Engineer: The starting design is an antibody Fv against general stress protein CsbD.

Target: MENNKLTLHAPWEEVKEKIKERVIGLTDEDLAYEEGHEDALLDRLARKMNRSTEEVKQFIESISFNKDIAS

Starting design: VH: QVQLQQSGPRLVRPSQTLSLTCAISGDSVTNSDVIWSWIRQSPSRGLEWLGRTYYSSKWLNDYAVSVKSRITVNPDTSRNQFTLQLNSVTPEDTALYYCARVRFDKDNPMAQHIDYWGQGTLVTVSS VL: QSALTQPASVSGSPGQSITISCTGTSSDSSKGMIVNWYQQHPDKAPKVLLYENSKRASGVSSRFSGSKSGNTASLTISGLQAEDQADYHCSSVDFVLGLVFGGGTKLTVL

Folding the sequences together gives this model.
């Protein structure tokens, strides 16, 4: 759980909408995020996605700068 | 009882658009507890997911990387159906196409499974 | 690397038990994968047998059971019957690739 800081390349609201497209069934409550409290977000998503927090972190960071995937 | 009834042409020429329809009975295409998907099957690739549409406050679509530039999946709420449109087809797109309903667990959304399959449509792409 | 690996074929005699494996990659994501199993008779659409690794779909005989250990899921068919001769597909969800399927296993009942 160390080094849970998220490095985002877009505003969270944009990243959140891309996550909702890719991952079925996530709510706004599931995606609640405050800067400095990344481990709570990552733990919640890891449980829902049946993945490690590191895998979830890598997914979010990747999706945050990939503007061309949906277009 | 849910049934998925497929329709569409069985022969499509190269470079044309493959269009298939999946009519839903016993459920609504706007059911936000399920996902509406297209899957194809061929001897060389086995079962291959193509894409899906899903209603959650708005329509959310996702597609397999291999076809993403050529595919559209659209709901039709007035006819209670959803469609597959695959552009610029080649003989590699020859396959048995299925529509499917996918159920998921709200508490564990990665727990998804197909609970209903359409009857299948064999589409041949040939000149 | 293929996401899910199944043996191409298995065989058994009536009354025996057989097991079909479905192995993900050795990555941490495969240890958390949730596996479903579909049965497909010739010229028919697949149908769900098991979901969430071990839950039986409605109307599925208790002769079908499932388990998962690490990155390997298993479908076990006990009391093998002639009508069990079919193709069997495992499947899981990958949040990058979407729905993924194994290559399928052809079960022959001798």
């Amino acid at each position: 759980m160390e080094n849970n800081k998220l490095t985002l390349h877009a505003p969270w609201e944009e990243v959140k909408e891309k996550i909702k497209e890719r991952v079925i069934g996530l709510t706004d409550e599931d995606l609640a995020y405050e800067e400095g409290h990344e481990d709570a977000l990552l733990d919640r998503l890891a449980r829902k996605m049946n993945r490690s927090t590191e895998e979830v972190k890598q997914f979010i960071e990747s999706i945050s700068f990939n503007k061309d995937i949906a277009s | 009882q849910v049934q998925l009834q497929q329709s569409g042409p069985r022969l499509v020429r190269p470079s044309q658009t493959l269009s298939l329809t999946c009519a839903i009975s016993g459920d609504s295409v706007t059911n936000s507890d399920v996902i509406w998907s297209w899957i194809r099957q061929s001897p060389s690739r086995g079962l291959e997911w193509l894409g899906r549409t899903y209603y959650s406050s708005k329509w959310l679509n996702d597609y397999a990387v291999s076809v993403k530039s050529r595919i559209t999946v659209n709901p039709d709420t007035s006819r209670n159906q959803f469609t597959l449109q695959l552009n610029s087809v080649t003989p590699e797109d020859t396959a048995l196409y299925y529509c499917a309903r996918v159920r998921f667990d709200k508490d564990n959304p990665m727990a998804q499974h197909i609970d209903y399959w359409g009857q299948g449509t064999l589409v041949t792409v040939s000149s | 690397q293929s996401a899910l690996t199944q043996p191409a074929s298995v065989s058994g005699s009536p009354g025996q038990s057989i097991t079909i494996s479905c192995t993900g990659t050795s990555s941490d994501s495969s240890k958390g994968m949730i596996v479903n199993w579909y049965q497909q008779h010739p010229d028919k659409a697949p149908k769900v047998l098991l979901y969430e690794n071990s839950k039986r779909a409605s109307g599925v005989s208790s002769r079908f059971s499932g388990s998962k250990s690490g990155n390997t899921a298993s479908l076990t068919i006990s009391g093998l019957q002639a009508e069990d001769q079919a193709d069997y597909h495992c499947s899981s969800v990958d949040f990058v690739l979407g729905l993924v399927f194994g290559g399928g296993t052809k079960l022959t009942v001798l």

How does it sit?

Analyst: Every structure and binding effect here is a computational prediction, not a measurement. H: and L: mark the binder's heavy and light chains, target residues have no prefix, and numbering is sequential along each chain.

H:I35, H:R52, H:Y54 and H:F104 surround I24 in a target loop. H:M110 and L:F95 rest against M49, while H:K58 and H:D62 form salt bridges with E17 and R22, respectively.

Engineer: What about H:M110L with L:S29V?

Analyst: The CDR-H3 methionine contacts M49; the CDR-L1 serine touches R51 and hydrogen-bonds to E55. Predicted binding is about the same, so the parent sequence stays. Leucine only grazes M49 and N50, and valine makes no lasting contact. A new salt bridge from L:K31 to E55 may compensate.

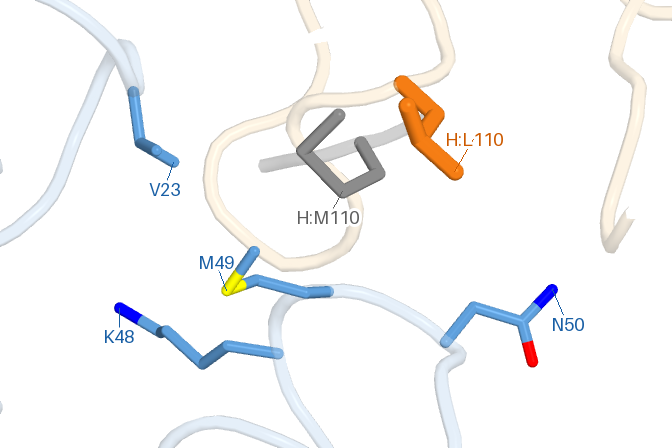
H:M110L is shown near M49 and N50, with the old side chain gray, the new one orange and target residues blue. Only one of the repeated predictions is pictured each time, with dashes for its possible hydrogen bonds; the text follows the consensus of the predictions, so the two can differ.

Engineer: And H:Y54F, H:F104Y and L:I34P?

Analyst: The two rings, in CDR-H2 and CDR-H3, lie against I24; L:I34 has no stable target contact. This mutant is predicted to bind more weakly. Both rings keep I24 and H:Y104 adds G25, but L:S29 loses a hydrogen bond to E55. Proline may distort CDR-L1, though its effect isn't isolated.

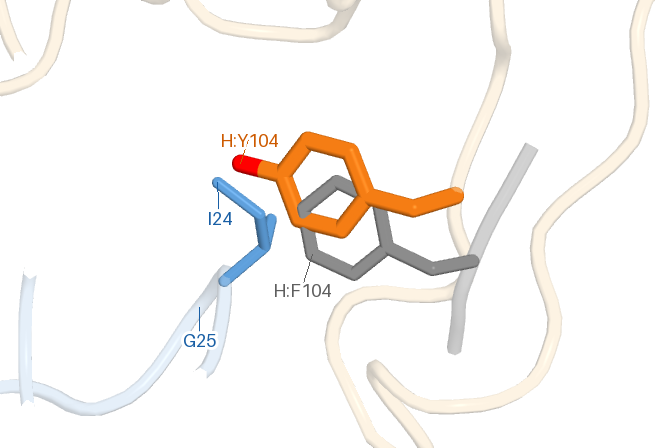
H:F104Y is shown beside I24 and G25.

Engineer: What does H:K106D do?

Analyst: This CDR-H3 lysine only brushes K48. The score is essentially level. Aspartate is just as peripheral, which probably explains why reversing the charge matters little.

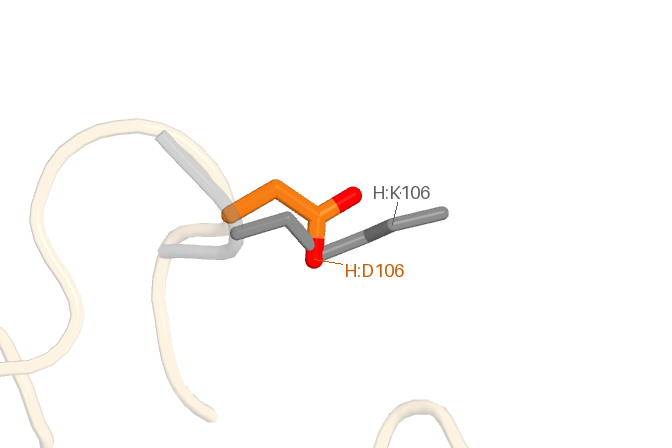
H:K106D is shown with no target residue near enough to draw.

Engineer: How about H:Y54V, H:N108D and L:D28K?

Analyst: The tyrosine contacts I24, while H:N108 in CDR-H3 skims K48 and L:D28 in CDR-L1 skims E55. Binding is expected to stay similar. Valine still meets I24, joined by H:L60, suggesting a ring is dispensable here. L:S29 trades a hydrogen bond to E55 for bonds to N50.

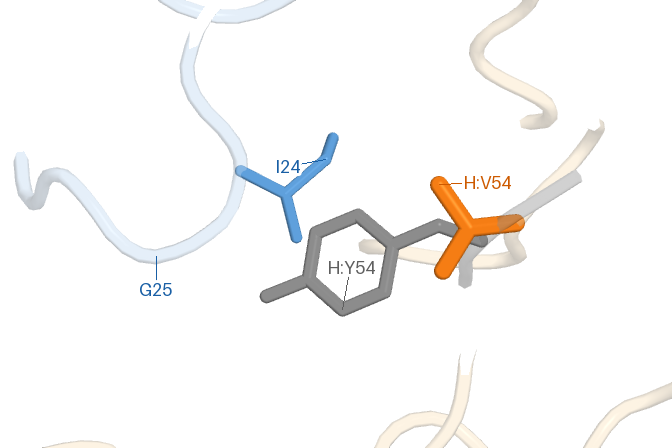
H:Y54V appears with I24 and G25.

Engineer: And H:L60D, H:Q112I and L:S29Y?

Analyst: H:L60 in CDR-H2 lightly touches K20 and E21, H:Q112 in CDR-H3 grazes I24, and the serine bonds to E55. The mutant is far inferior by the score. No reliable binding arrangement emerges, so contacts cannot assign blame.

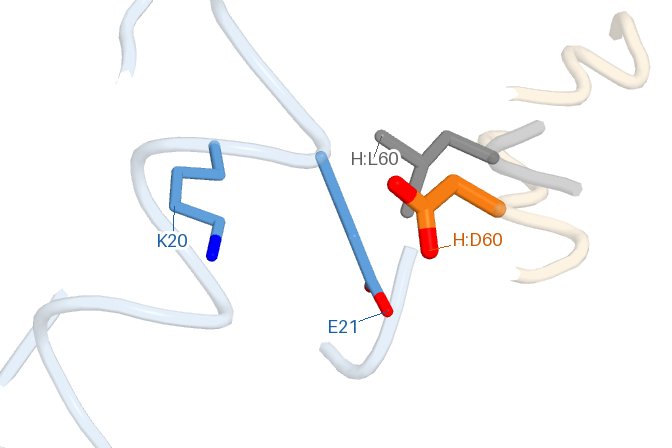
H:L60D is drawn near K20 and E21.

Engineer: What of H:R52Y, H:M110D and L:F95D?

Analyst: The CDR-H2 arginine contacts I24 and bonds to E21's backbone. The methionine meets M49, and the CDR-L3 phenylalanine covers M49, R51 and F59. These edits are expected to hurt greatly. The complex cannot be placed confidently; putting two charges against a hydrophobic patch is one plausible cause.

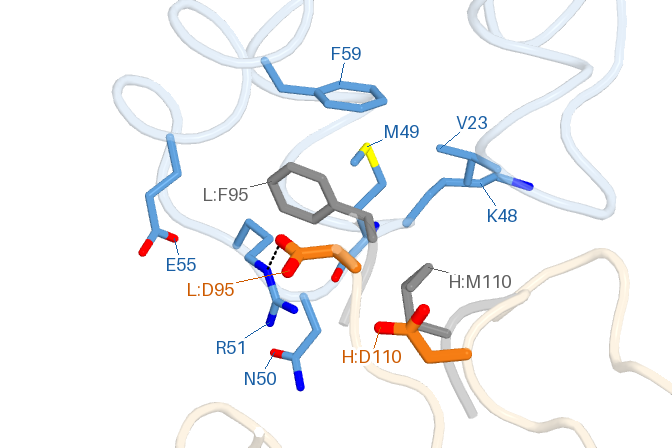
L:F95D and H:M110D appear around M49, R51 and F59.

Engineer: And L:S29M, L:I34V and L:F95T?

Analyst: The serine bonds to E55, the isoleucine has no regular partner, and the phenylalanine covers the M49 patch. Predicted binding hardly moves. Methionine loses the serine's contacts, and threonine keeps only a backbone hydrogen bond to R22. A new salt bridge between L:D28 and R51 may offset the losses.

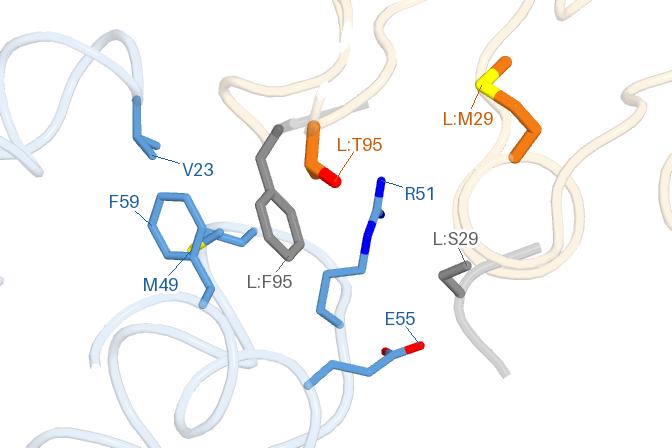
L:F95T and L:S29M are shown with M49, R51, E55 and F59.

Engineer: What about H:L60D alone?

Analyst: The leucine sits at the fringe of K20 and E21. This mutant is predicted to bind far more weakly, with no dependable pose. The edit could therefore account for the earlier result with H:Q112I and L:S29Y. Aspartate may be repelled by E21, or costly to shield from water.

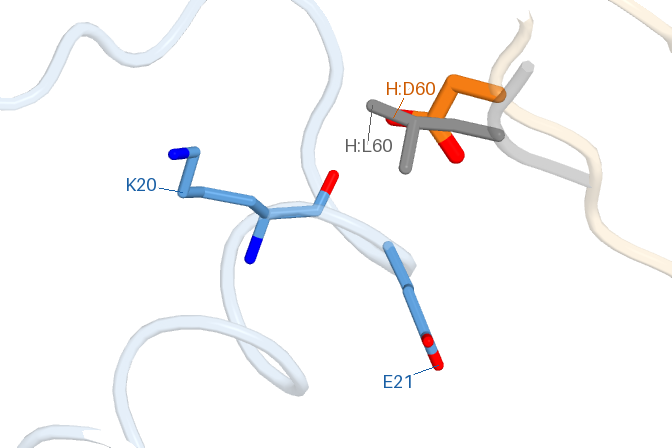
H:L60D appears beside K20 and E21.

Engineer: And H:I35R with L:S29V?

Analyst: The CDR-H1 isoleucine presses on I24, and the serine contacts R51 and E55. The pair is far inferior by the score, and its placement is uncertain. Since L:S29V is tolerated in another combination, the likelier cause is a long, charged arginine crowding I24.

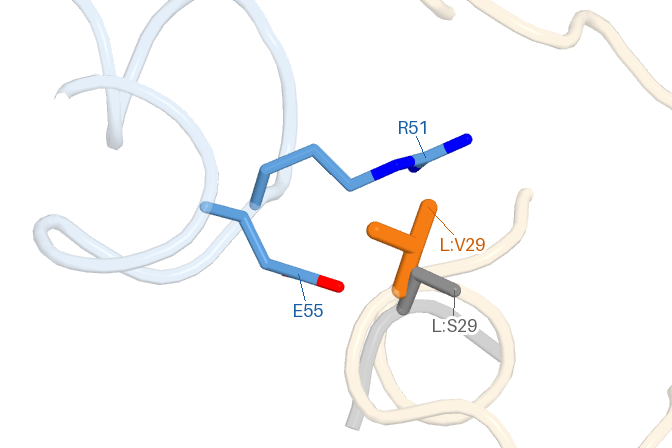
L:S29V is shown near R51 and E55, with the mutant laid onto the parent sequence's pose.

Engineer: How about L:G32N with L:F95L?

Analyst: The CDR-L1 glycine scarcely reaches N50 and R51; the phenylalanine lies on M49, R51 and F59. This mutant is predicted to bind more tightly and becomes the parent sequence. L:N32 rests against N50 and bonds to it through its own backbone. Leucine keeps the ring's partners and adds E55, while H:R52 gains a bond to R22's backbone. Either edit could improve the fit.

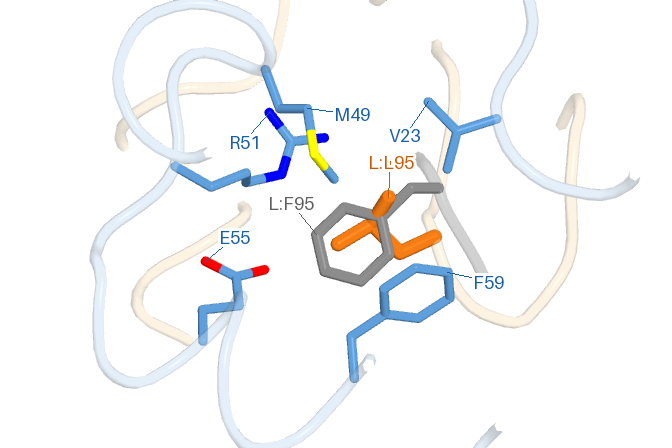
L:F95L is drawn among M49, R51, E55 and F59.

Engineer: And H:N61Y, H:N108K and L:N32Y?

Analyst: H:N61 in CDR-H2 brushes E21, H:N108 brushes K48 and N50, and L:N32 engages N50. The score is about even, so the parent sequence stands. L:Y32 keeps the backbone bond and spreads onto R51 and S52, while the other two remain marginal. Extra contact need not mean tighter predicted binding.

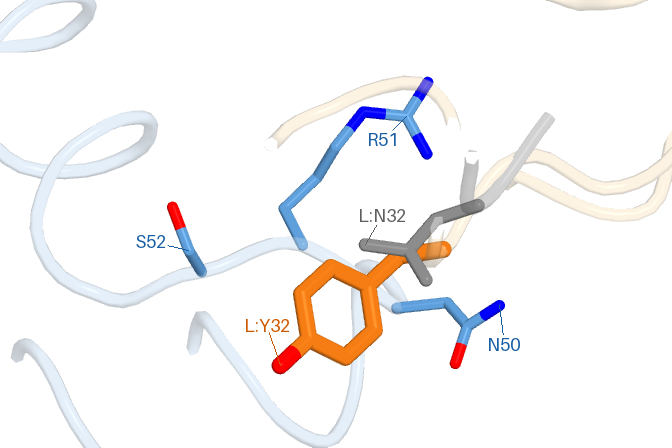
L:N32Y appears with N50, R51 and S52.

Engineer: What does L:L95K do?

Analyst: The leucine contacts M49, R51, E55 and F59, and its backbone bonds to R22. The edit is expected to hurt. Lysine retains only M49, and hydrogen bonds from H:R52 to R22 and L:V93 to R51 vanish too. A positive charge probably suits this partly hydrophobic site beside R51 poorly.

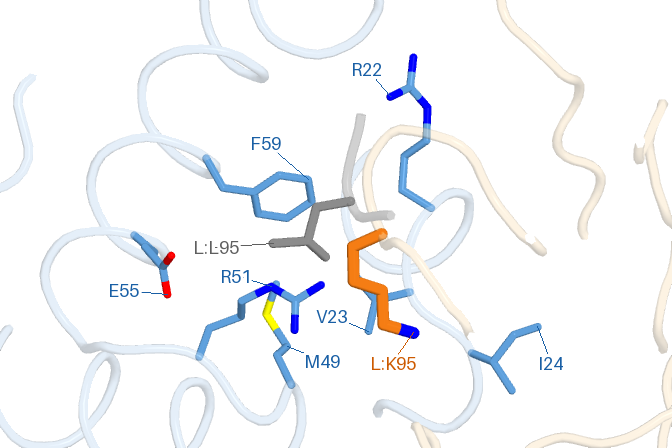
L:L95K is shown among R22, M49, R51 and F59.

Engineer: And H:P109V?

Analyst: In the parent sequence, this CDR-H3 proline touches I24 and K48. The mutant is superior by the score, and the edit is carried forward. Valine contacts G25, K48 and M49 and forms a backbone-to-backbone hydrogen bond with K48. Unlike proline, it has a backbone NH to donate, which may explain the gain. Meanwhile, L:N32 shifts from N50 to R51.

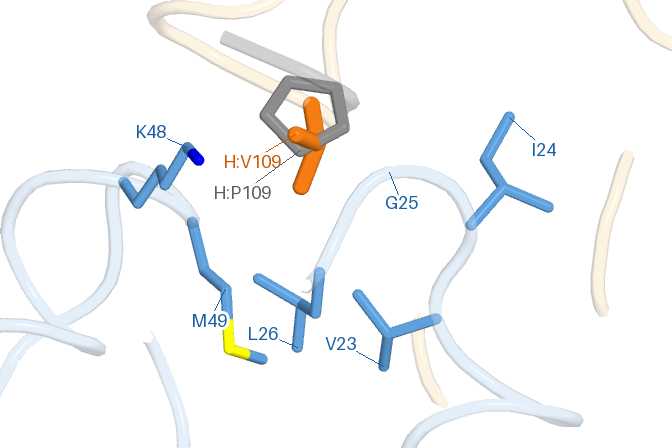
H:P109V is drawn with I24, G25, K48 and M49.

Engineer: What about H:Y54H, L:V96N and L:L99Q?

Analyst: The tyrosine meets I24. In CDR-L3, the valine's backbone bonds to R22, and the leucine has no persistent target contact. Together the edits are expected to help, and all three enter the parent sequence. Histidine keeps I24 and H:L60 joins it, while asparagine only grazes R22 and glutamine stays unengaged. Fuller enclosure of I24 may contribute, but no edit can be singled out.

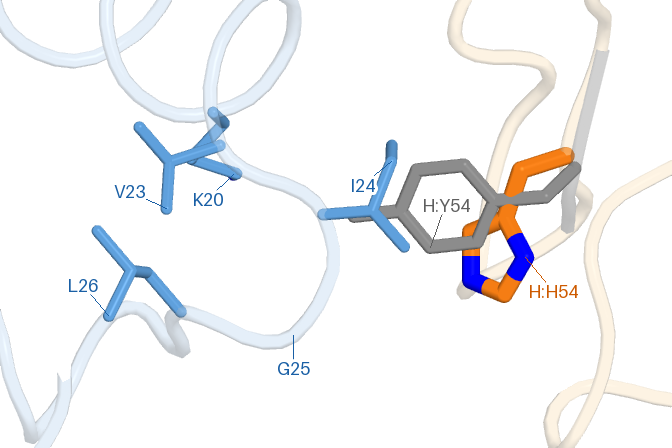
H:Y54H appears near K20, I24 and G25.

Engineer: And L:D28E?

Analyst: The aspartate now forms a salt bridge with R51 but lies near the like-charged E55. Predicted binding is comparable, so aspartate stays. Glutamate loses the bridge and only skims E55, and L:N32 loses its contacts. Less repulsion and a backbone bond from L:V93 to R51 may balance that.

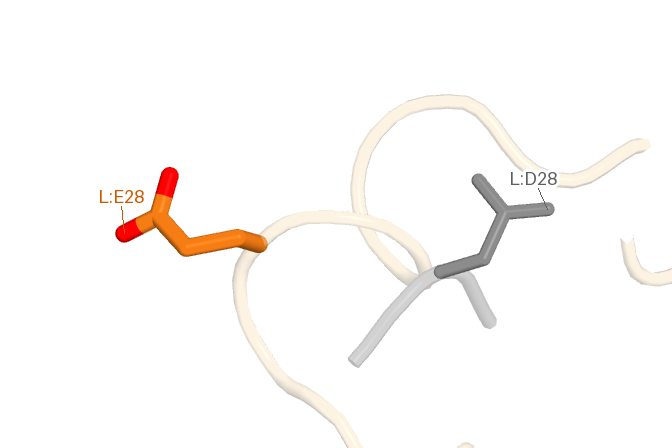
L:D28E is shown with the old binder laid onto the new pose and no target residue within drawing range.

Engineer: How does H:N108Q fare?

Analyst: The asparagine lies at the edge of K48, M49 and N50. The edit is neutral by the score and isn't kept. Glutamine just brushes K48 and N50, consistent with a tolerant rim position.

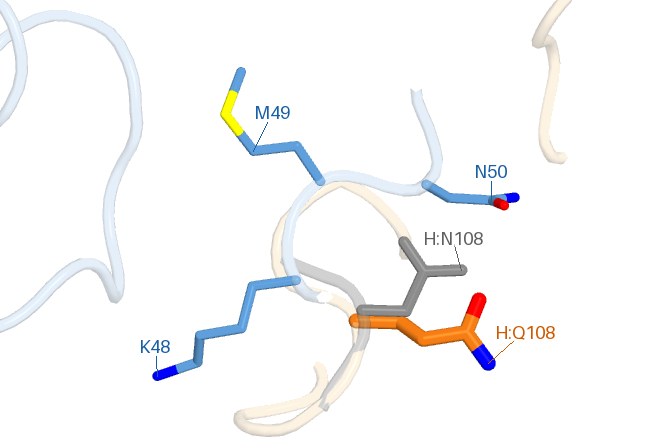
H:N108Q is drawn beside K48, M49 and N50.

Engineer: And L:N96S?

Analyst: This asparagine has only a glancing contact with R22. Little change in binding is predicted, and the parent sequence remains. Serine makes no sustained contact, but there is apparently little to lose.

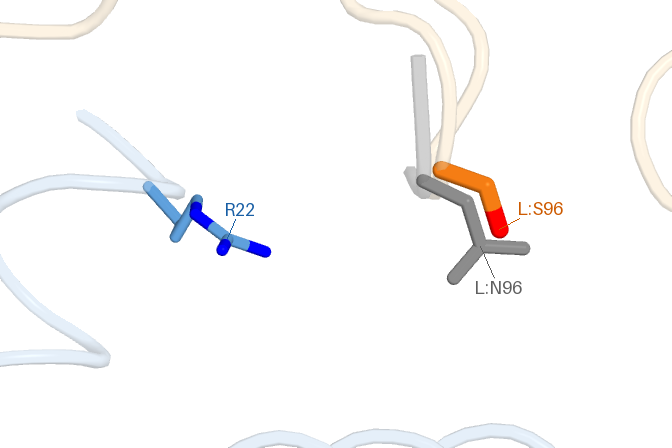
L:N96S appears near R22.

Engineer: Which design ranks highest overall?

Analyst: The one carrying H:Y54H, H:P109V, L:G32N, L:F95L, L:V96N and L:L99Q. It has a confidently modelled interface and is predicted to bind far more tightly than the start.

Its sequence: VH: QVQLQQSGPRLVRPSQTLSLTCAISGDSVTNSDVIWSWIRQSPSRGLEWLGRTHYSSKWLNDYAVSVKSRITVNPDTSRNQFTLQLNSVTPEDTALYYCARVRFDKDNVMAQHIDYWGQGTLVTVSS VL: QSALTQPASVSGSPGQSITISCTGTSSDSSKNMIVNWYQQHPDKAPKVLLYENSKRASGVSSRFSGSKSGNTASLTISGLQAEDQADYHCSSVDLNLGQVFGGGTKLTVL

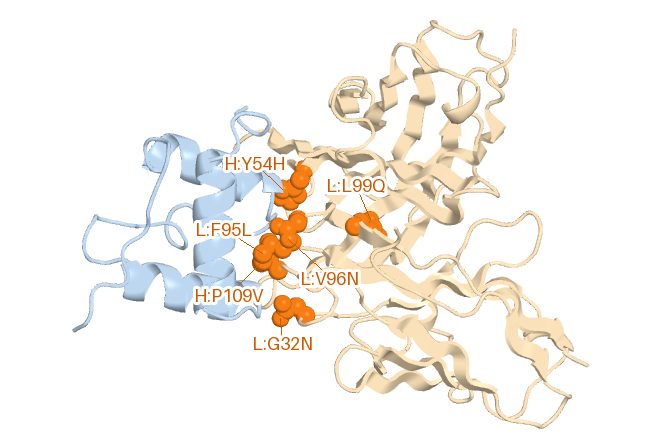
The whole complex shows the target pale blue, the binder pale orange and side chains differing from the start as orange spheres.

Engineer: So what does this target want from a binder?

Analyst: The predictions favor covering two hydrophobic spots. I24 is enclosed by nonpolar H:I35, H:L60 and H:F104, together with H:R52 and H:H54, the last at a position tolerating varied sizes. M49 is covered by H:V109, H:M110 and L:L95, which also reaches F59; moderately sized nonpolar side chains suit this patch.

Around them, the predictions favor polar anchors: H:V109's backbone bonding to K48, H:R52 to the backbone of E21 and R22, and L:N32 to E55. Salt bridges link H:K58 to E17, framework H:D62 to R22 and L:D28 to R51.

They argue against aspartate at H:60 and lysine at L:95. With less certainty, because other edits accompany them, they also disfavor arginine at H:35, tyrosine at H:52, aspartates facing M49 and proline at L:34. The rim edits at H:106 and H:108 appear to matter little.